# Mutating a nanobody against a STAS-like domain-containing protein

The nanobody covers a mostly helical surface of its target, a STAS-like domain-containing protein from Pasteurellaceae. Hydrophobic side chains mix with polar and acidic ones across this surface, and neighboring strand residues complete the site. All structures here are computed, so every effect on binding is a prediction rather than a measurement.

Target sequence: MNTIIVEDLIGSQIAVSMPLGDKLHEKIIESFSSQEMVELNFINIDTYATPFFNASIGRLLKDYSIIELQEKLKFTNISEGGRNLLNRVIANAIEFYKNPDEIKKYVNELGEV

Starting nanobody: DVQLVESGGGLVQPGGSLRLSCVASGFTFDDHAMGWVRQAPGKGLEWVSDIYFTDFKLYADSVKGRFAISRDNAKNTLYLQMNRLKPEDTAVYYCARHSYRKGSPGGYVIDIAGQGTQVTVSS

Modelled complex:
Amino acid sequence: MNTIIVEDLIGSQIAVSMPLGDKLHEKIIESFSSQEMVELNFINIDTYATPFFNASIGRLLKDYSIIELQEKLKFTNISEGGRNLLNRVIANAIEFYKNPDEIKKYVNELGEV
Amino acid sequence: DVQLVESGGGLVQPGGSLRLSCVASGFTFDDHAMGWVRQAPGKGLEWVSDIYFTDFKLYADSVKGRFAISRDNAKNTLYLQMNRLKPEDTAVYYCARHSYRKGSPGGYVIDIAGQGTQVTVSS
């Protein structure tokens, strides 16, 4: 497991800006090349905003399905407010990149059990 | 080996509620997206709901606002709270594990390893 302490990476307890999100995104992509699961540890992050999560996580859904990301990423020590914001960002990114339609199509093609 | 054991189904009147459970074993539960699919008599599988990450949830249009998916990773258990049930919700409900697989159609596979649990909504 490869752990990224987000506060250490971005140098701030305030995770609100696109440039800080870009730093995290680049570290995630770099870490994916090692084929280890990546833990994103949000300990001591006090404040989150949409630009940060759009740049860091939402953008991953362009190239990675949500199924693949589930198996590659873990989120730890994220606050309830941070989690709710992240989930809204993910929902918007899935709609933008149309990931849910692929999942629905596969289930329908399985037929009867 | 993957094991999924569904329970909580039953006979209920229209407008009633049921809570389904799925106990998982044989894999690292929190590493996988989970969901519910259902099969009505004489029909194919229908996707119902999925849950991802830190509680990101998706629902089929036919159940949105009435059903609530949840999971308890400490108990390796997936839930489906079903409210305001309608006769068209009558089906066998299966717990499904999602796994990423490069090269598969759509890039993933769905494991439906349990026997399912019957939900019957009738007067």

Residues are numbered sequentially along each chain, not by an antibody scheme. All mutations are in the nanobody. Each mutant is built from, and compared with, the best design so far, called the reference.

## 1. Phe56 to Leu and Tyr108 to Asn

Phe56 lies against target Asn87, Ile90, Ala91 and Ile94. Tyr108 touches target Ile67, Ile103 and Tyr106 and hydrogen-bonds to the backbone of Glu102 and Ile103.

The double mutant ranks far better and becomes the reference. Leu56 keeps target Asn87 and Ile90, Asn108 keeps Ile67 and Tyr106, and nanobody Thr54 gains hydrogen bonds to target Asn87. Smaller side chains may let the loops settle differently, but neither mutation can be credited alone.

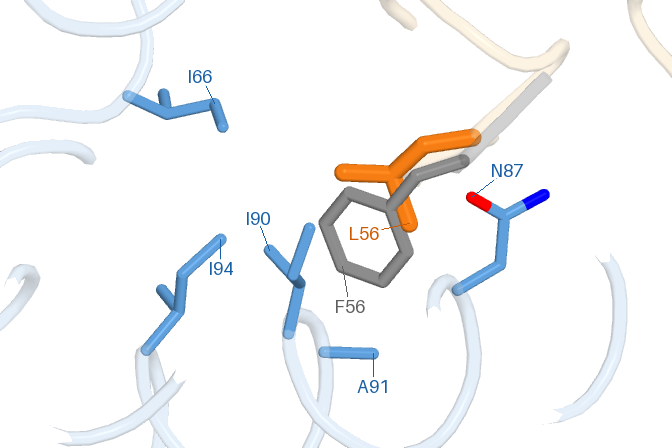
Phe56 to Leu, with the old side chain gray, the new one orange and target residues, including Asn87, Ile90 and Ile94, blue. Throughout, dashed lines are the polar contacts of just the one model drawn; the text goes by what most predictions agree on, which may be fewer bonds.

## 2. Phe53 to Tyr

Phe53 sits in a largely hydrophobic pocket formed by target Ile66, Leu69, Gln70, Phe75 and Ile90, with a backbone hydrogen bond to Gln70. Tyrosine adds one hydroxyl.

The mutation is predicted to be strongly deleterious, and no reliable binding pose emerges. The pocket probably accommodates an extra polar group poorly.

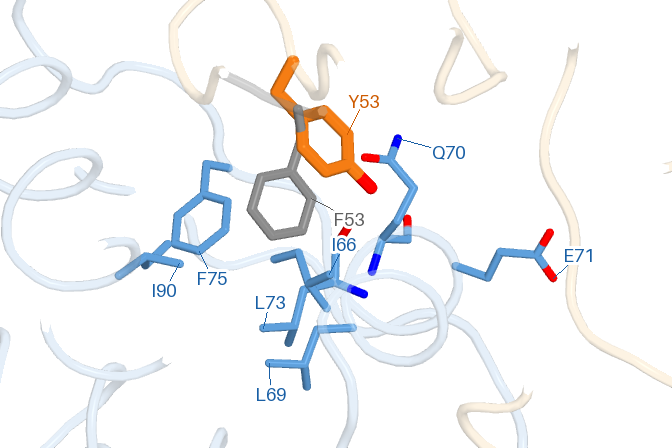
Phe53 to Tyr, laid onto the reference pose among target Ile66, Leu69, Gln70 and Phe75.

## 3. Tyr100 to Gly

Tyr100 rests on target Ile67, Glu68 and Glu71, hydrogen-bonding to Glu68 and, through its backbone, to Glu71.

The glycine mutant ranks far worse and cannot be placed with confidence. Removing the side chain likely costs packing and may also make the loop more flexible.

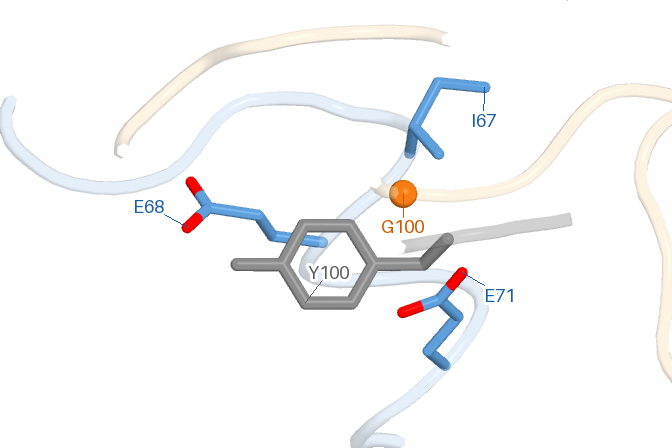
Tyr100 to Gly beside target Ile67, Glu68 and Glu71.

## 4. Thr54 to Phe and Tyr100 to Gly

Thr54 touches target Phe75 and Arg83 and hydrogen-bonds to Asn87, while Tyr100 covers target Ile67, Glu68 and Glu71.

This mutant is a much poorer predicted binder, with an uncertain pose. Gly100 alone already ranks far worse, so the result shows only that Phe54 does not rescue it.

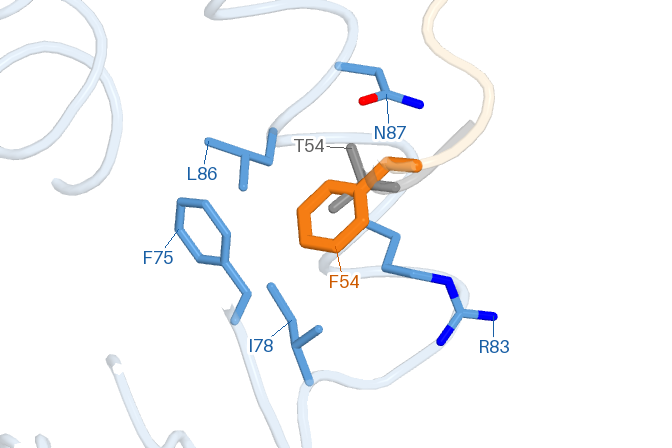
Thr54 to Phe near target Phe75, Arg83, Leu86 and Asn87.

## 5. Thr54 to Ile and Leu56 to Phe

Thr54, beside target Phe75, Arg83 and Asn87, gives way to a similarly branched but nonpolar residue. Leu56, on target Asn87 and Ile90, reverts to phenylalanine.

The pair is predicted to be beneficial, and both mutations are carried forward. Ile54 loses the side-chain hydrogen bond to target Asn87, keeps the backbone one, and nestles against Phe75, Arg83, Leu86 and Asn87. Phe56 regains target Ala91 and Ile94. Broader hydrophobic packing is a plausible reason, though each mutation's share is unknown.

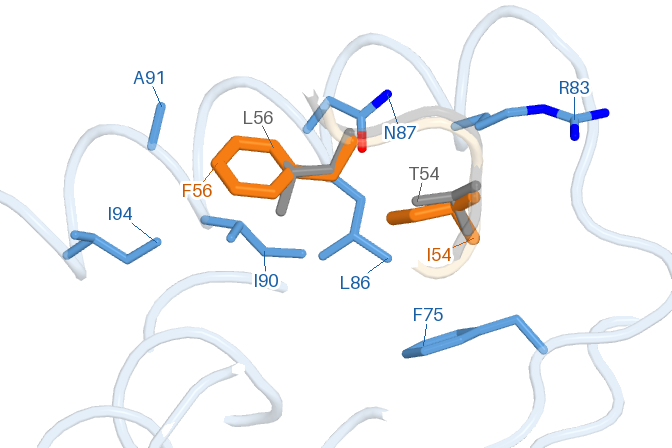
Thr54 to Ile and Leu56 to Phe along target Phe75, Leu86, Asn87, Ile90 and Ile94.

## 6. Phe53 to Trp

A larger ring system replaces Phe53 in the pocket between target Ile66, Leu69, Gln70, Phe75 and Ile90.

The mutant ranks far worse. Trp53 hydrogen-bonds to the backbone of target Leu73 but loses Phe75 and Ile90, and nanobody Ile54 loses its packing against target Leu86 and Asn87. The indole seems too bulky to fit without disturbing its neighbor.

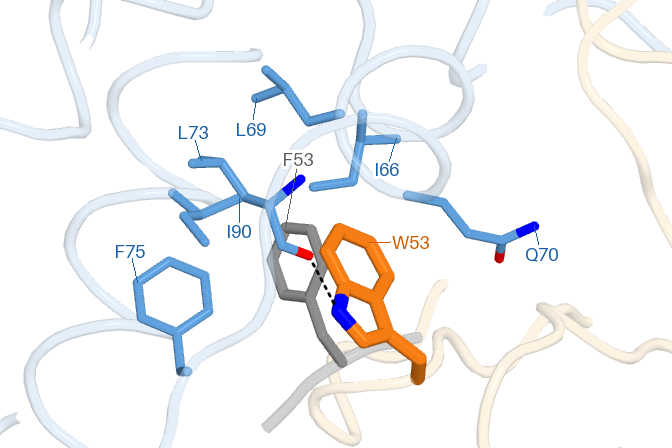
Phe53 to Trp among target Leu69, Leu73, Phe75 and Ile90.

## 7. Phe53 to Leu

Here the ring of Phe53, which spans from target Ile66 to Phe75 and Ile90, becomes a smaller aliphatic group.

The change is predicted to be neutral, so the reference keeps Phe53. Leu53 retains every pocket contact except target Ile90, while nanobody Asp30 gains a backbone hydrogen bond to target Gln70 and a salt bridge to Lys74. A nonpolar side chain of suitable size appears to matter more than aromaticity.

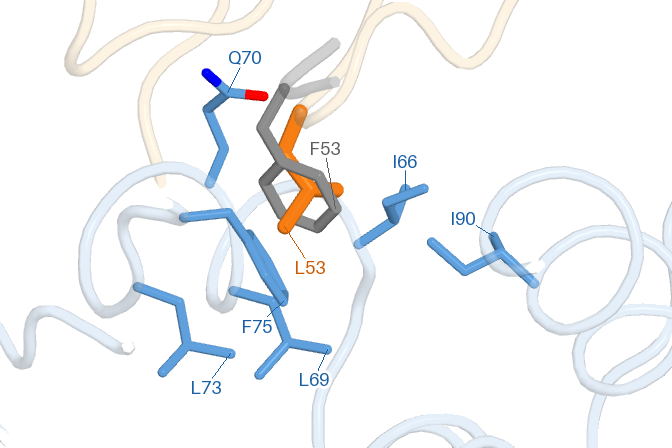
Phe53 to Leu among target Ile66, Leu69, Phe75 and Ile90.

## 8. Phe56 to Ala

Alanine removes the ring that Phe56 lays across target Asn87, Ile90, Ala91 and Ile94.

The result is a much poorer predicted binder. Ala56 reaches only target Ile90, nanobody Phe53 loses that same residue, and Tyr100 loses its backbone bond to target Glu71. Nanobody Leu58 now touches target Ile94 and Lys64 pairs with target Glu95, but these gains apparently cannot replace the lost packing.

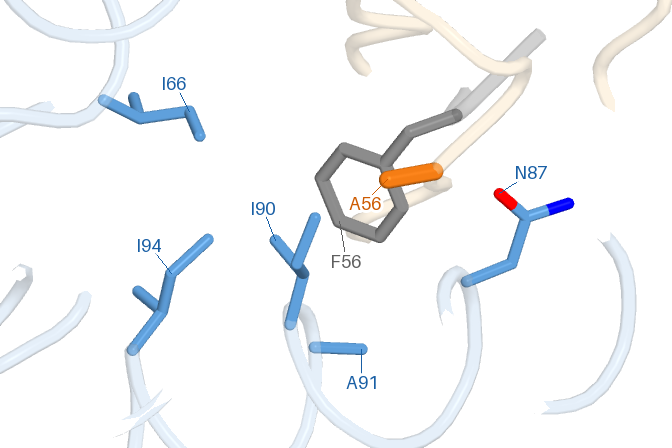
Phe56 to Ala facing target Asn87, Ile90, Ala91 and Ile94.

## 9. Phe53 to Ser

A small polar residue replaces the ring lodged among target Ile66, Leu69, Gln70, Phe75 and Ile90.

This is predicted to be strongly deleterious. The pose shifts, Ser53 is left with only hydrogen bonds to target Gln70, and nanobody Ile54 no longer packs against target Leu86 and Asn87. A vacated hydrophobic pocket is the likely cost.

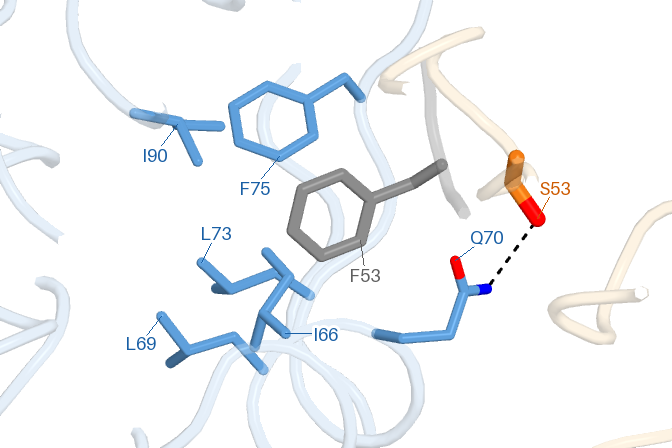
Phe53 to Ser near target Ile66, Gln70 and Phe75.

## 10. Phe53 to Gln

Glutamine comes closer than serine to the length of Phe53, which reaches target Leu69, Phe75 and Ile90.

The mutant ranks far worse and yields no dependable pose. Length probably helps little when it brings a polar amide into nonpolar surroundings.

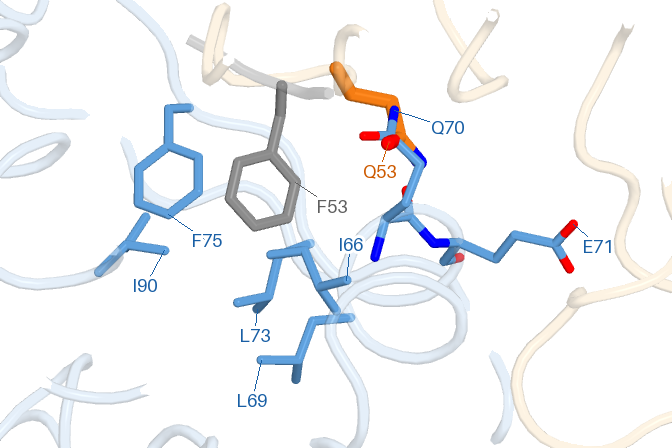
Phe53 to Gln, overlaid on the reference pose with target Leu69, Gln70, Phe75 and Ile90.

## 11. Ala33 to Thr and Tyr100 to Arg

Ala33 sits against target Gln70, and Tyr100 against target Ile67, Glu68 and Glu71.

Together the mutations are predicted to be strongly deleterious, leaving the pose unresolved. Threonine might crowd target Gln70, or arginine might replace the ring poorly, but this mutant cannot separate the two.

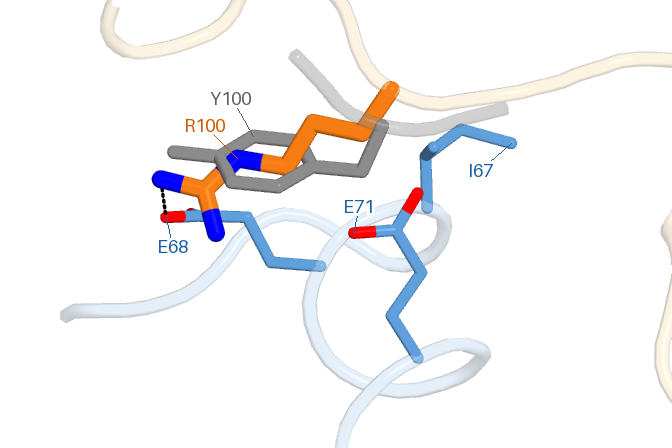
Tyr100 to Arg beside target Ile67, Glu68 and Glu71.

## 12. Tyr52 to Ser and Ser99 to Asn

Tyr52 covers target Ile66 and Ile67, whereas Ser99 only grazes target Ile67 and Glu71.

This mutant ranks far worse, with no trustworthy placement on the target. Uncovering the two isoleucines is a reasonable explanation, although Asn99 may contribute.

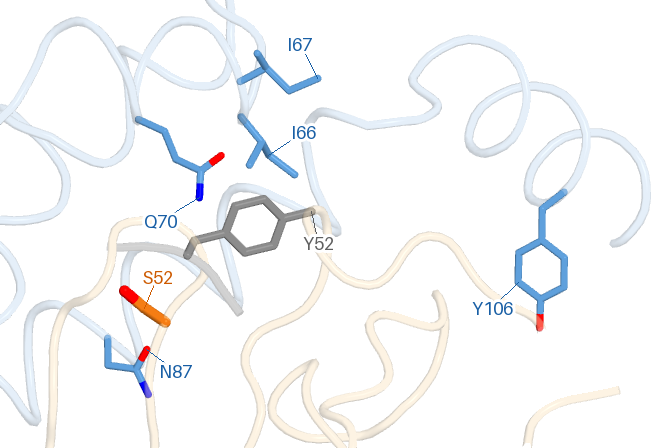
Tyr52 to Ser near target Ile66, Ile67 and Gln70.

## 13. Tyr100 to Arg and Val109 to Ile

Tyr100 lies across target Ile67, Glu68 and Glu71, while Val109 has no consistent contact with the target.

The pair is predicted to be neutral and is not kept. In a shifted pose, Arg100 touches target Ile67 and Glu68, keeps the backbone bond to Glu71 and adds a salt bridge to it. Ile109 brushes target Tyr106 and the target's own Asn108. Nanobody His98 and Ile110 lose target Ile67 and Leu110, respectively, so gains and losses may cancel. Arginine's tolerance here casts suspicion on Thr33 in mutant 11, unless Ile109 compensates.

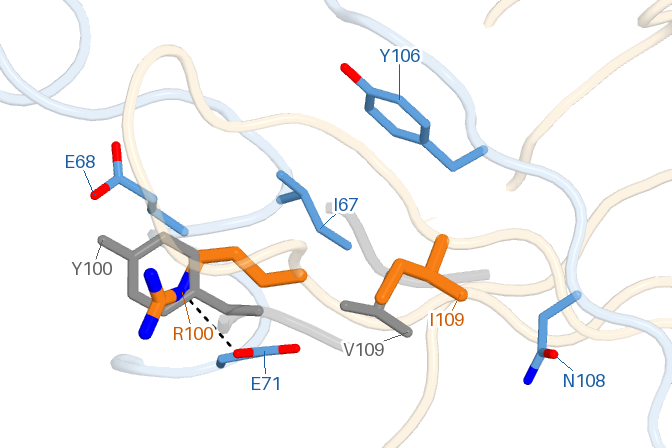
Tyr100 to Arg and Val109 to Ile with target Ile67, Glu68, Glu71 and Tyr106.

## 14. Asn108 to Arg

In the current reference, nanobody Asn108 rests only on target Ile67. Arginine is longer and positively charged.

The mutant is a better predicted binder and becomes the reference. Arg108 contacts both target Ile67 and Tyr106, although nanobody His98 loses its contact with that isoleucine. No salt bridge appears, so the gain may come from a flexible side chain fitting along both residues.

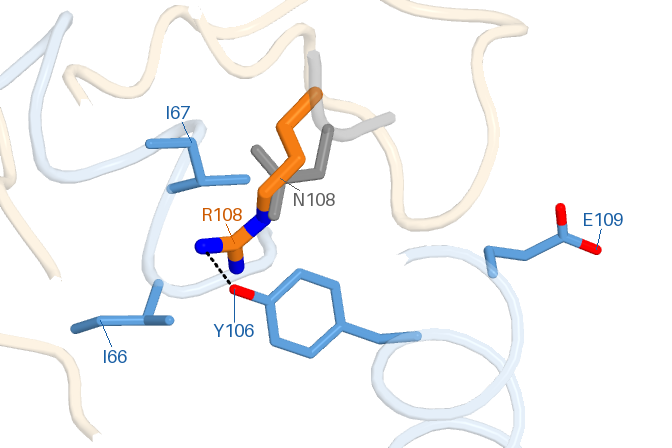
Asn108 to Arg near target Ile67, Tyr106 and Glu109.

## 15. Phe53 to Gln and Arg108 to Phe

Phe53 fills the pocket beside target Phe75, and Arg108 spans target Ile67 and Tyr106.

The combination ranks far worse and has no convincing pose. Gln53 could account for this, given mutant 10, so little can be learned about Phe108.

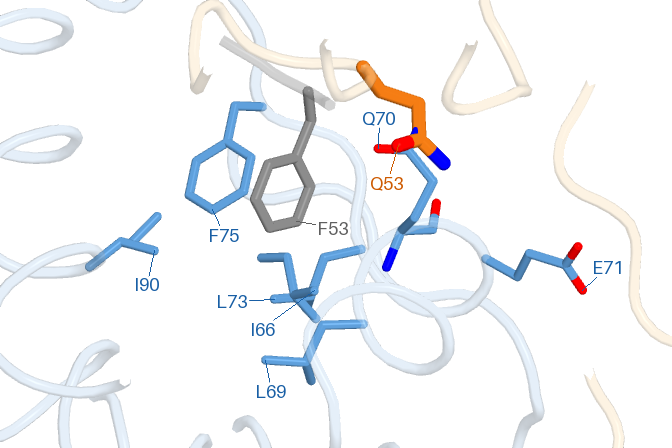
Phe53 to Gln, superimposed on the reference pose among target Ile66, Leu69, Phe75 and Ile90.

## 16. Phe53 to Asn

A short amide takes the place of the ring touching target Ile66, Leu69, Gln70, Phe75 and Ile90.

The mutant is a much poorer predicted binder. Asn53 keeps target Gln70 and hydrogen-bonds to the backbone of Leu73, but loses all its hydrophobic partners. As with tryptophan, the new bond apparently does not repay the lost packing.

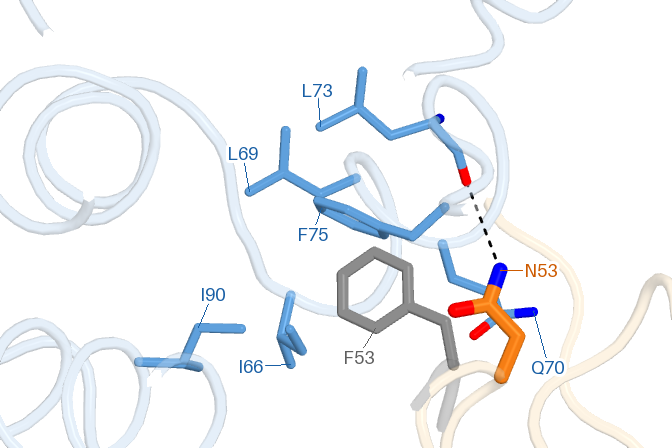
Phe53 to Asn near target Gln70, Leu73 and Phe75.

## 17. Phe53 to Leu and Phe56 to Leu

Both rings now touch target Ile66 and Ile90, with Phe53 also reaching target Leu69 and Phe56 extending to target Ala91 and Ile94.

The double mutant ranks worse. Leu53 loses target Leu69 and Ile90, and Leu56 loses target Ala91 and Ile94. Leu53 alone is neutral in an earlier background, which points to Leu56 or to the combined cost of shrinking both side chains.

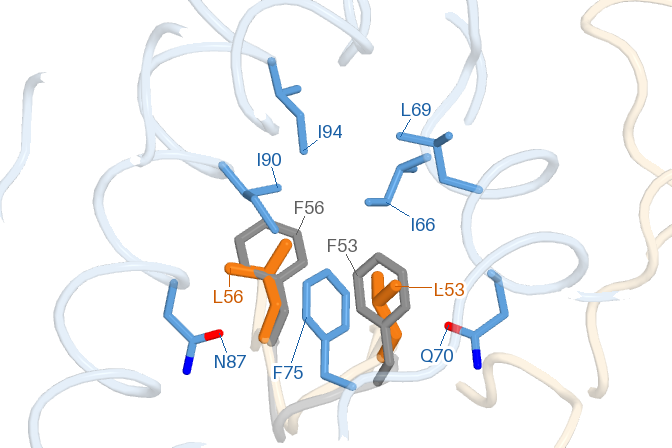
Phe53 to Leu and Phe56 to Leu against target Ile66, Leu69, Ile90 and Ile94.

## 18. Phe53 to Val and Tyr100 to Trp

Valine shortens the side chain in the pocket at target Leu69 and Phe75, while tryptophan enlarges the one over target Ile67, Glu68 and Glu71.

The pair is predicted to be strongly deleterious, and the complex cannot be modeled reliably. Valine may underfill the pocket, but its effect cannot be told apart from that of Trp100.

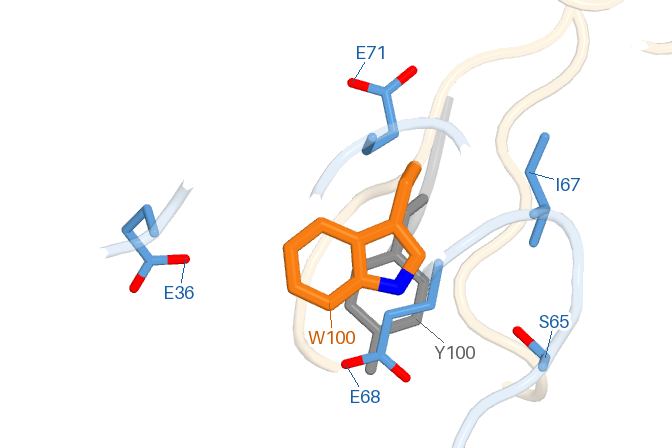
Tyr100 to Trp near target Ile67, Glu68 and Glu71.

## 19. Ser99 to His and Arg108 to Phe

Ser99 makes glancing contact with target Ile67 and Glu71, and Arg108 lies along target Ile67 and Tyr106.

This mutant is a poorer predicted binder, and the reference stands. Both new residues keep the same partners, and nanobody His98 regains target Ile67. However, nanobody Asp50 and Tyr100 lose their hydrogen bonds to target Tyr106 and Glu68, and nanobody Pro105 leaves target Glu109. The cost therefore seems indirect, and either mutation could cause it.

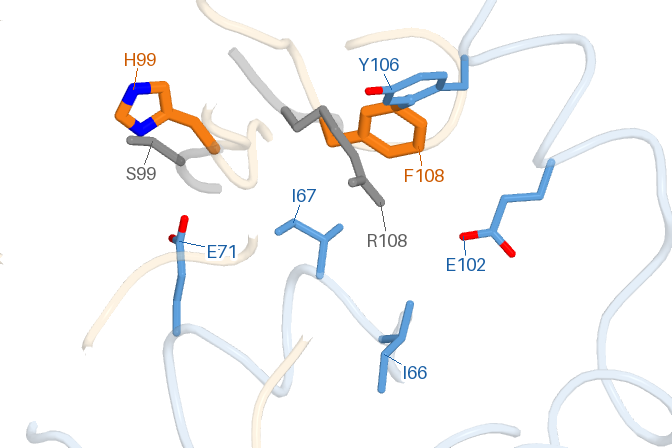
Ser99 to His and Arg108 to Phe around target Ile67, Glu71 and Tyr106.

## The best design

Mutant 14 is the best overall and ranks far better than the starting nanobody. It differs from the start by Thr54 to Ile and Tyr108 to Arg, with position 56 back at phenylalanine, and its interface is predicted with confidence.

Final nanobody: DVQLVESGGGLVQPGGSLRLSCVASGFTFDDHAMGWVRQAPGKGLEWVSDIYFIDFKLYADSVKGRFAISRDNAKNTLYLQMNRLKPEDTAVYYCARHSYRKGSPGGRVIDIAGQGTQVTVSS

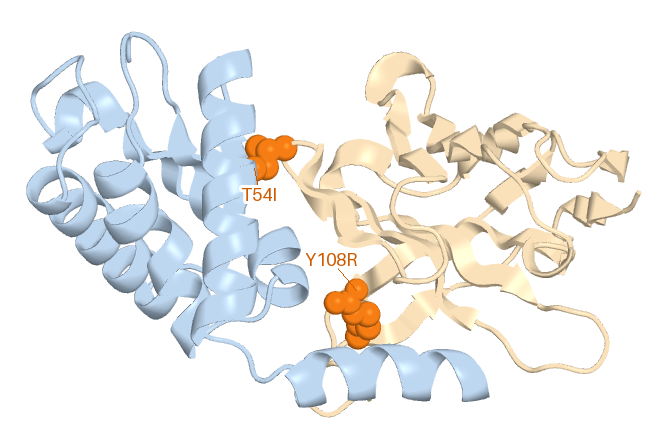
The final complex, with the target pale blue, the nanobody pale orange and the changed side chains, Ile54 and Arg108, as orange spheres.

## What this target wants from a binder

The predictions favor a hydrophobic core built from nanobody positions 53, 54 and 56. Position 53 needs a well-sized nonpolar side chain for the pocket at target Ile66, Leu69, Phe75 and Ile90: phenylalanine, or leucine while Phe56 is present. Ile54 and Phe56, favored as a pair, cover the target helix from Arg83 to Ile94.

Around target Ile67, the favored design uses Tyr52, Tyr100 and Arg108. Position 100 appears to need a substantial side chain that both packs and makes polar contacts with target Glu68 or Glu71. Tyrosine serves, as does arginine alongside Ile109. At position 108, arginine reaches target Tyr106 and is preferred to asparagine.

The predictions argue against polar or oversized residues at 53, alanine at 56 and glycine at 100. They also suggest caution with Thr33 and Ser52, each seen only in a double mutant, and with any mutation that gains a hydrogen bond or salt bridge by giving up much of the hydrophobic core.